# A nanobody against intercellular adhesion protein R

A lone tryptophan stands out on the helical face of intercellular adhesion protein R, from Eubacteriales, that concerns us here. Around it lie tyrosines and aliphatic side chains, interspersed with acidic and basic groups. Our binder is a nanobody of 115 residues, numbered sequentially rather than by an antibody scheme. Every structure and verdict below comes from computation, and no affinity has been measured.

Target sequence: MKRNTKEAILLAALHLFADKGYDGVSVRDIAEAVGIRQSSLYKHYESKQDIFDHILIQMEVQYQQMTQEVRAPQGDMAAVASAYERITTEELKAIARGMFFYWTESDYASQFRKMLMIEQYKSEAKSRLYHEYLTEGPLKYMTELFRLLIERECFIQEDEAFLALEFYAPIFFLMNKYDSGAKRDVLITQLDQHIEHFADHYRKD

Starting nanobody: EVQLVESGGGLVQTGDSLRLSCAASGSIGEYAIMAWFRQAPGKQRELVARVLSGGSTYYADFAKVRFTISRDTAKQTVYLQMSSLRPEDTAVYYCAVIQGLNRYWGQGTQVTVSS

A script chooses the mutations, always in the binder, and each candidate is compared with the running best from which it is made.

## CDR1 and the edges of the interface

Would Tyr31→Val tighten or loosen the grip on the target? Tighten it, the prediction says, and this becomes the running best. The tyrosine lies against the target's Phe52, Leu56, Ala125, Lys126 and Leu129, whereas the smaller valine reaches only Leu129 and Glu132. The binder shifts, losing Ser27's hydrogen bonds to the target's Arg128 while its Glu30 gains a salt bridge there. The benefit may come from this repositioning more than from valine itself.

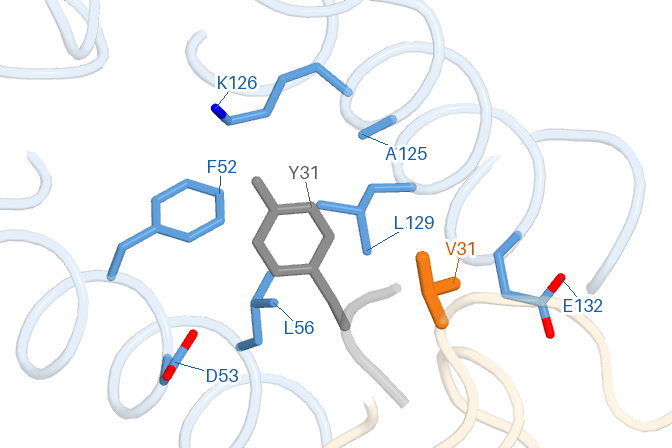
Tyr31→Val, with the old side chain in gray, the new one in orange, and target residues including Phe52, Leu56, Leu129 and Glu132 in blue. Only one of the repeated predictions is pictured each time, with dashes for its possible hydrogen bonds; the description keeps to bonds found in a majority of the models.

Can Gly29→Ser/Tyr58→Ser/Arg103→Tyr be regarded as beneficial for engaging the target? Yes, it is predicted to be, and all three mutations carry forward. Ser29 supplies a hydroxyl that glycine lacks and hydrogen-bonds to the target's Glu132. Ser58 gives up the tyrosine's contacts with the target's Asp50 and His54, while the binder's Ser56 picks up a hydrogen bond to Asp50. At binder position 103, a salt bridge to the target's Glu60 gives way to hydrogen bonds with both Glu60 and Gln64. We cannot say which change earns the credit.

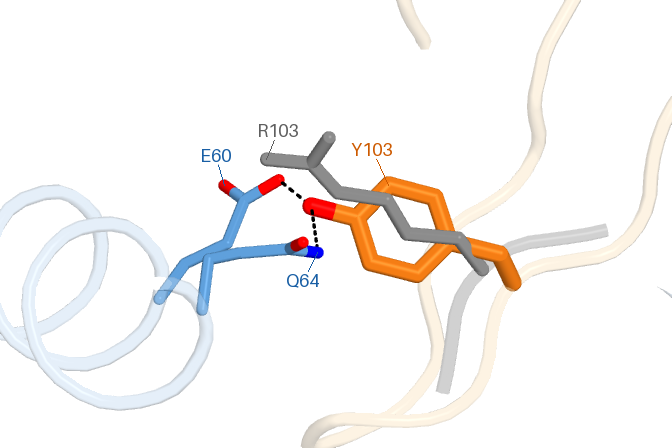
Arg103→Tyr beside the target's Glu60 and Gln64.

## The helix running from Asp50 to Gln64

Can you tell whether Arg50→Val/Ile98→Lys/Tyr103→Asn damages the interface? Yes, predicted binding suffers. Val50 still touches the target's Ile57 but cannot pair with Glu60, and Lys98 forms a salt bridge to that glutamate instead. The short Asn103 makes neither of the tyrosine's hydrogen bonds. Supplying a new positive charge is apparently not enough to offset the other changes.

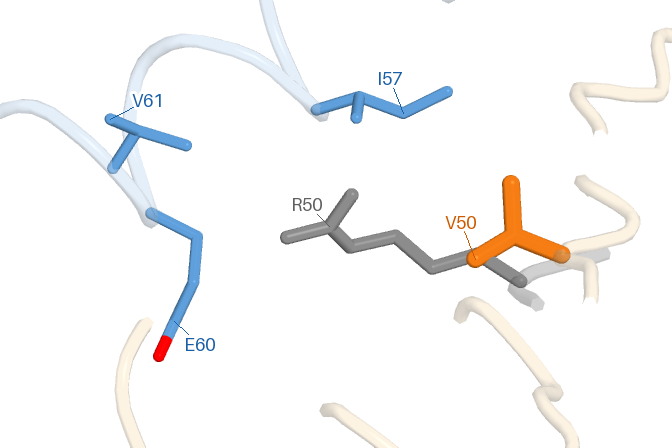
Arg50→Val near the target's Ile57, Glu60 and Val61.

Does Leu52→Arg reduce binding to the target? Yes, predicted binding falls sharply, and no reliable bound arrangement emerges. Leucine nestles against the target's Asp53, Leu56 and Ile57. Although acids lie nearby, a long, charged side chain probably fits poorly against the two hydrophobic residues.

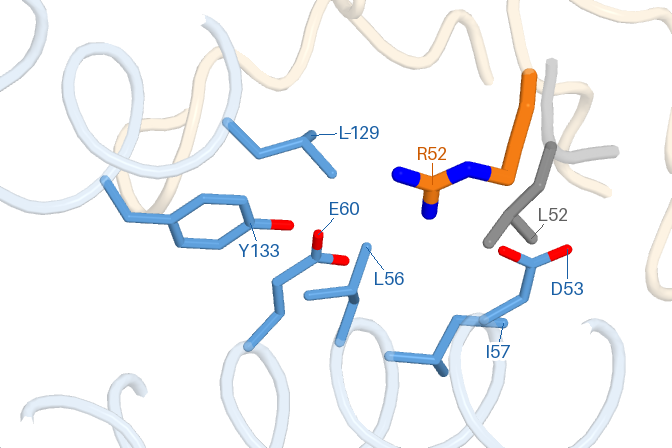
Leu52→Arg with the target's Asp53, Leu56, Ile57 and Glu60.

Does Glu30→Leu/Ser56→Thr/Tyr103→Trp make the association less stable? Yes, the modelled association weakens. Leu30 loses the salt bridge and only grazes the target's Arg128. Thr56 keeps a hydrogen bond to the target's Asp53 but drops the one to Asp50. The binder's new tryptophan rests against Glu60 without the tyrosine's hydrogen bonds. Polar contacts vanish at all three positions, so the blame cannot be assigned.

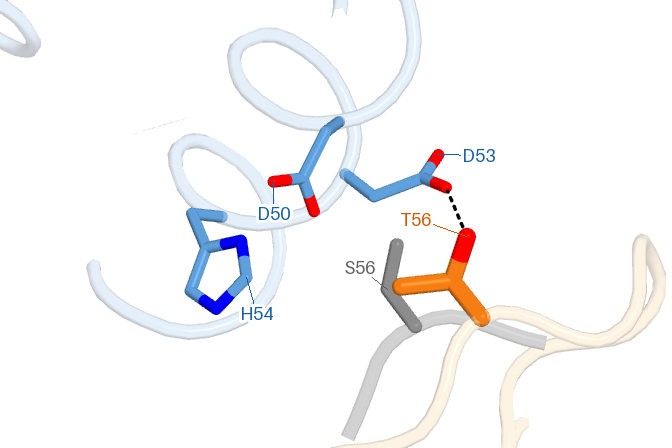
Ser56→Thr beside the target's Asp50, Asp53 and His54.

What is the net effect of altering the running best with Glu30→Asp/Leu52→Phe/Tyr103→Phe? A net loss in predicted binding. Asp30 preserves the salt bridge to the target's Arg128, but Phe52 loses leucine's contact with the target's Leu56. Phe103, lacking a hydroxyl, no longer hydrogen-bonds to Glu60 or Gln64. Elsewhere, the binder's Ser56 lets go of Asp50, and a new backbone hydrogen bond from its Gly100 to the target's Glu132 does not rescue the candidate.

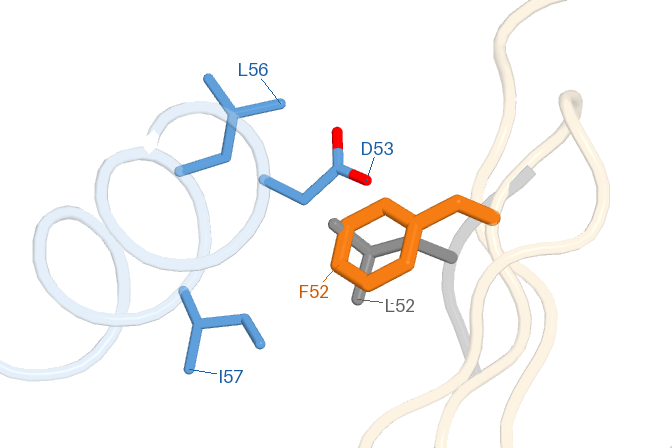
Leu52→Phe against the target's Asp53, Leu56 and Ile57.

## The aromatic cluster and the neighbouring helix

Would Ser29→Arg/Arg50→His/Leu101→Ile tighten or loosen the grip? Loosen it greatly, by prediction, leaving no trustworthy pose. In the running best, Ser29 bonds to the target's Glu132, Arg50 pairs with Glu60, and Leu101 sits among the target's Tyr63, Trp103 and Tyr133. Isoleucine branches closer to the backbone than leucine and might fit those rings badly, but without a pose or separate tests that remains a guess.

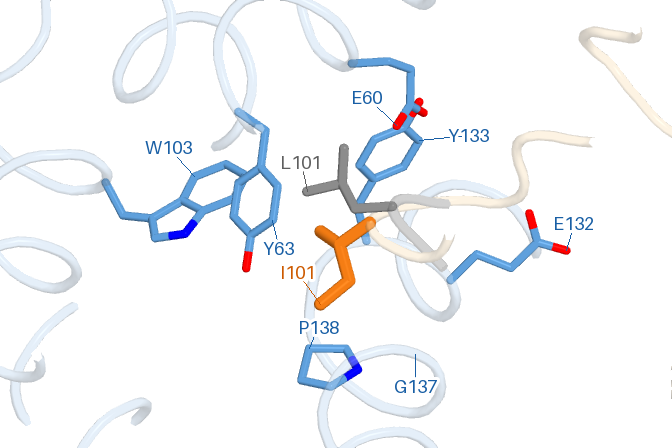
Leu101→Ile among the target's Tyr63, Trp103 and Tyr133.

Is Leu52→Gln/Leu101→Phe/Tyr103→Leu beneficial for engagement? No, it is predicted to be strongly detrimental. Gln52 hydrogen-bonds to the backbone of the target's Asp53 but abandons Leu56. Phe101 keeps the aromatic neighbours and adds the target's Met59 and Glu60, while Leu103 finds no lasting partner. Notice that a side chain can touch more of the target while the design as a whole fares worse.

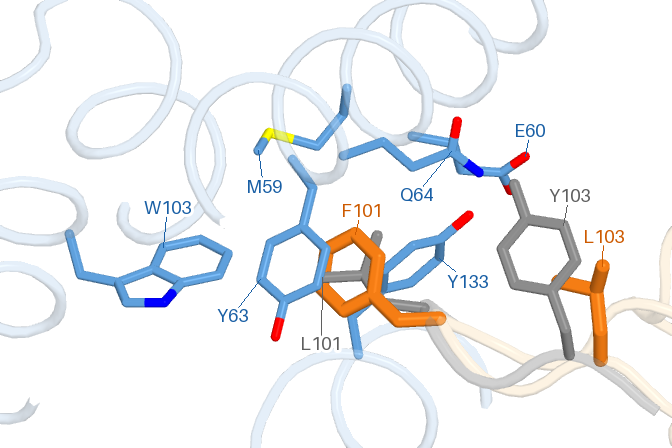
Leu101→Phe/Tyr103→Leu with the target's Met59, Glu60, Tyr63, Gln64, Trp103 and Tyr133.

Does Leu52→His damage the interface? Yes, modelled binding suffers badly. The pose shifts, and histidine meets the target's Leu129 in place of Asp53, Leu56 and Ile57. Other contacts go too, including the hydrogen bond from the binder's Tyr103 to the target's Gln64. This single mutation suggests that leucine helps seat the whole nanobody in a way that a flat, polar ring does not.

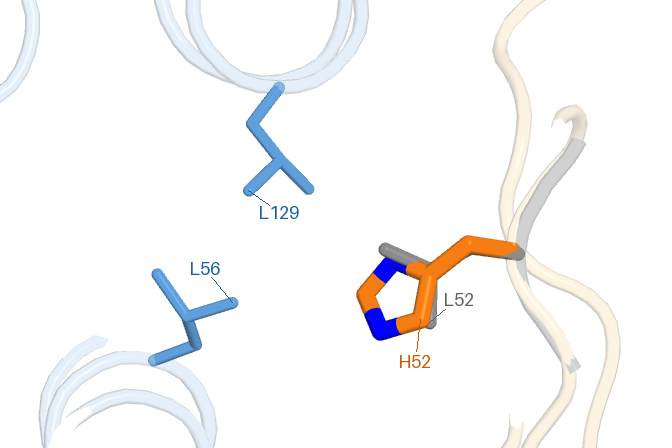
Leu52→His near the target's Leu56 and Leu129, with the old binder laid onto the new pose.

## The stretch from Arg128 to Glu144

Does Glu30→Tyr reduce binding? No, predicted binding holds about level, and the running best keeps its glutamate. Tyrosine loses the salt bridge but still lies against the target's Arg128. An aromatic ring can associate well with arginine, which may explain why the charge is dispensable here.

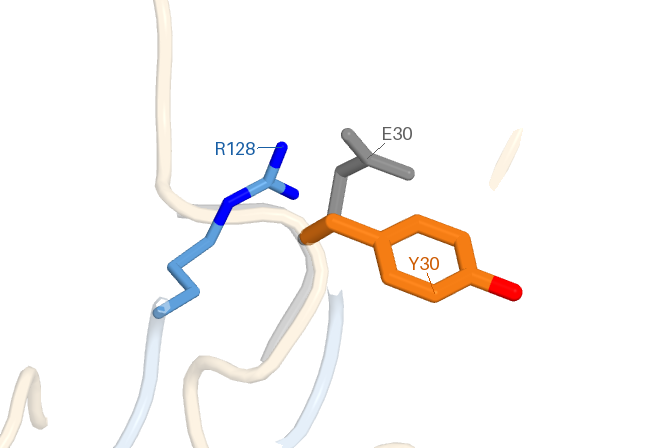
Glu30→Tyr beside the target's Arg128.

Does Asn102→Gly make the association less stable? Yes, much less stable in the model. Asparagine hydrogen-bonds to the backbone of the target's Gly137, and glycine offers no steady contact in its place. The binder's Tyr103 also loses its bond to Gln64. Asparagine may therefore both anchor CDR3 and hold it in shape, whereas glycine allows more movement.

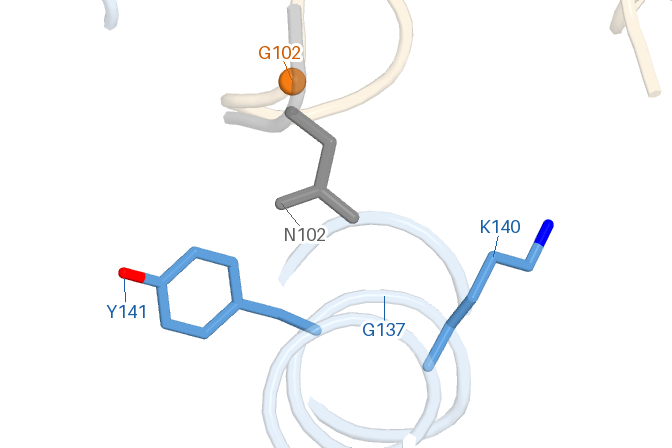
Asn102→Gly near the target's Gly137, Lys140 and Tyr141.

What is the net effect of Arg50→Met/Gln99→Asn/Asn102→Tyr? A predicted loss of binding. Met50 touches the target's Ile57 and Glu60 without a salt bridge, and Asn99 makes closer contact with Glu132. Tyr102 reaches the target's Lys140 and Tyr141 and hydrogen-bonds to Glu144, but surrenders the bond to Gly137. That loss echoes the glycine candidate, though here it is not isolated.

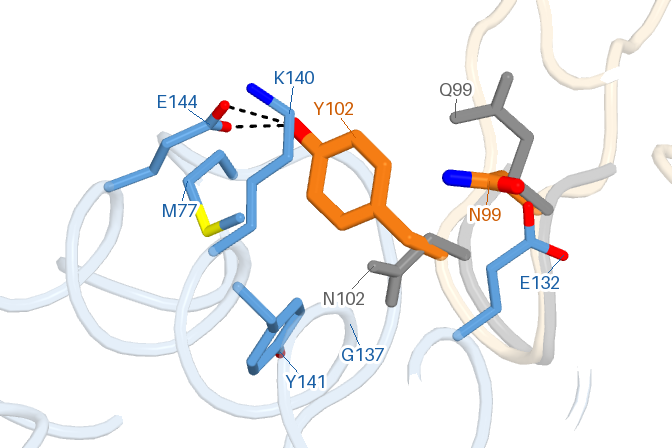
Gln99→Asn/Asn102→Tyr with the target's Glu132, Gly137, Lys140, Tyr141 and Glu144.

## CDR1, CDR2 and the helix around His54

Would Val31→Tyr/Thr57→Ala tighten or loosen the grip? Tighten it, in the model, and this pair enters the running best. Valine touches the target's Ala125, Arg128 and Leu129; the restored tyrosine leaves Arg128 and again spans Phe52, Leu56, Ala125, Lys126 and Leu129. Ala57 makes a backbone hydrogen bond to the target's His54, which threonine only skims. Since removing this tyrosine helped earlier, either its value depends on its surroundings or Ala57 supplies the gain.

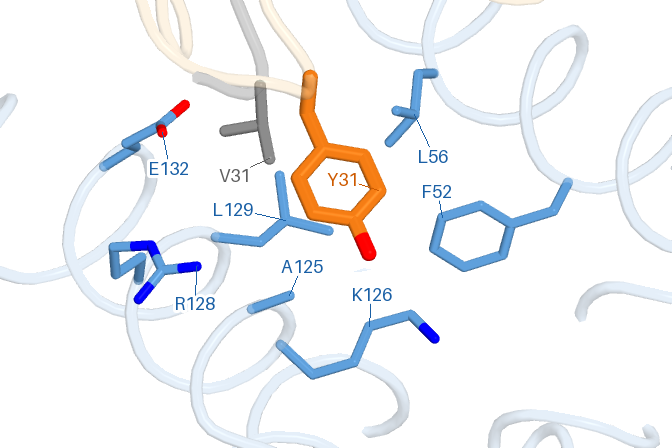
Val31→Tyr among the target's Phe52, Leu56, Ala125, Lys126 and Leu129.

Can Ser29→His/Leu52→Tyr/Tyr103→Leu be considered beneficial? No, it is computed to be highly detrimental, and the binder finds no dependable placement. It replaces the residues that engage the target's Glu132, the Leu56 and Ile57 patch, and the Glu60 and Gln64 pair. Losing the binder's Leu52 is a plausible cause given the single mutations there, but the other two may contribute.

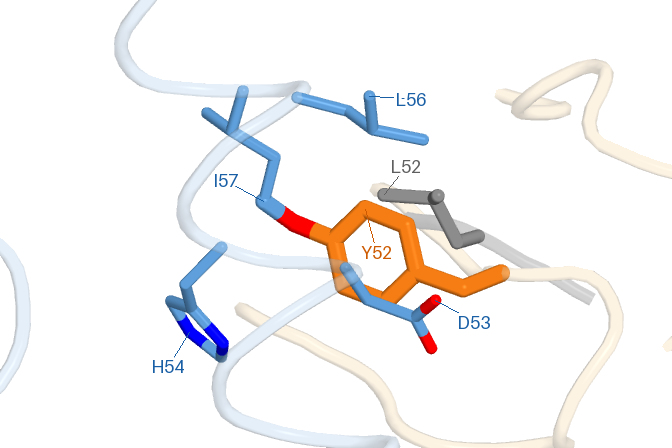
Leu52→Tyr with the target's Asp53, His54, Leu56 and Ile57.

Can you tell whether Arg50→Ala/Ser56→Leu harms the interface? Yes, binding is expected to suffer. Ala50 loses the salt bridge to the target's Glu60 and merely brushes Ile57. Leu56 of the binder leans on the target's Asp53 and His54 but cannot make serine's hydrogen bonds to Asp50 and Asp53. The backbone bond from Ala57 to His54 disappears as well.

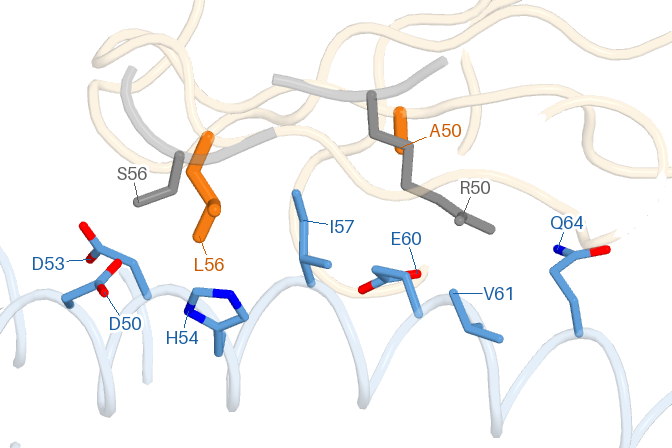
Arg50→Ala/Ser56→Leu along the target's Asp50, Asp53, His54, Ile57 and Glu60.

Does Ser56→Leu alone reduce binding? Yes, the prediction is again for weaker binding. Leucine touches the target's Asp53, His54 and Ile57, yet both aspartate hydrogen bonds are gone, along with the binder's Ala57 bond to His54. A bulky, nonpolar group seems a poor substitute for a small hydroxyl beside two carboxylates.

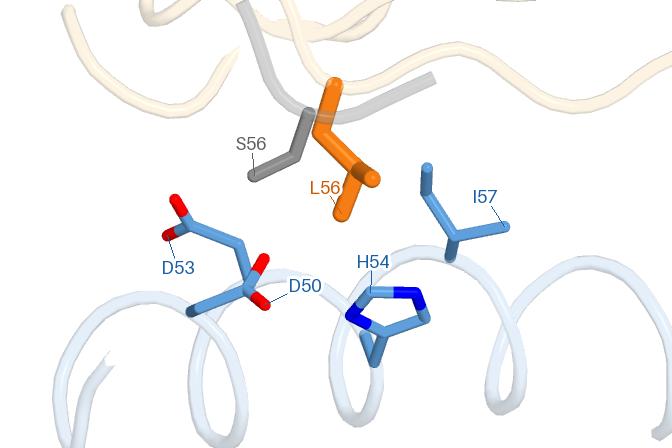
Ser56→Leu beside the target's Asp50, Asp53, His54 and Ile57.

Does Arg50→Ala alone make the association less stable? No, computed stability is about the same, and the running best retains arginine. The salt bridge to the target's Glu60 is lost, as are the binder Tyr103's contacts with that residue, while its Ile33 gains contact with the target's Leu56. These Glu60 interactions appear expendable, pointing to Ser56→Leu as the main cost in the double mutant.

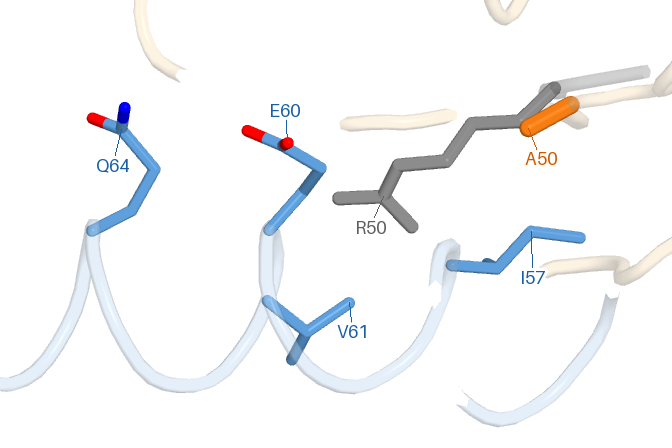
Arg50→Ala near the target's Ile57, Glu60, Val61 and Gln64.

## What this target wants

The best design overall carries Gly29→Ser/Thr57→Ala/Tyr58→Ser/Arg103→Tyr, with position 31 back at tyrosine. Its modelled interface is confident, and it is predicted to bind far better than the starting nanobody.

Final nanobody: EVQLVESGGGLVQTGDSLRLSCAASGSISEYAIMAWFRQAPGKQRELVARVLSGGSASYADFAKVRFTISRDTAKQTVYLQMSSLRPEDTAVYYCAVIQGLNYYWGQGTQVTVSS

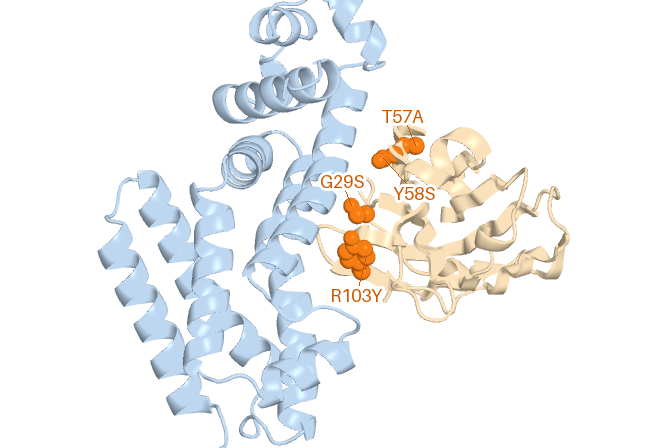
The final complex, with the target in pale blue, the binder in pale orange, and side chains that differ from the start as orange spheres.

The predictions most clearly favor three binder residues: an aliphatic Leu52 against the target's Leu56 and Ile57, a small hydroxyl-bearing Ser56 between Asp50 and Asp53, and Asn102 bonded to the backbone of Gly137.

With less certainty, since none is tested alone, they favor the binder's Leu101 in the target's aromatic cluster, Tyr103 reaching Gln64, Ser29 facing Glu132, and Ala57 with its backbone near His54. Binder position 31 accommodates valine or tyrosine, depending on context. The salt bridges from the binder's Glu30 and Arg50 can each be given up at little predicted cost.

The predictions argue against charged, polar or aromatic replacements at binder position 52, nonpolar bulk at 56, and glycine at 102. They favor preserving these close fits and hydrogen bonds over simply touching more of the target.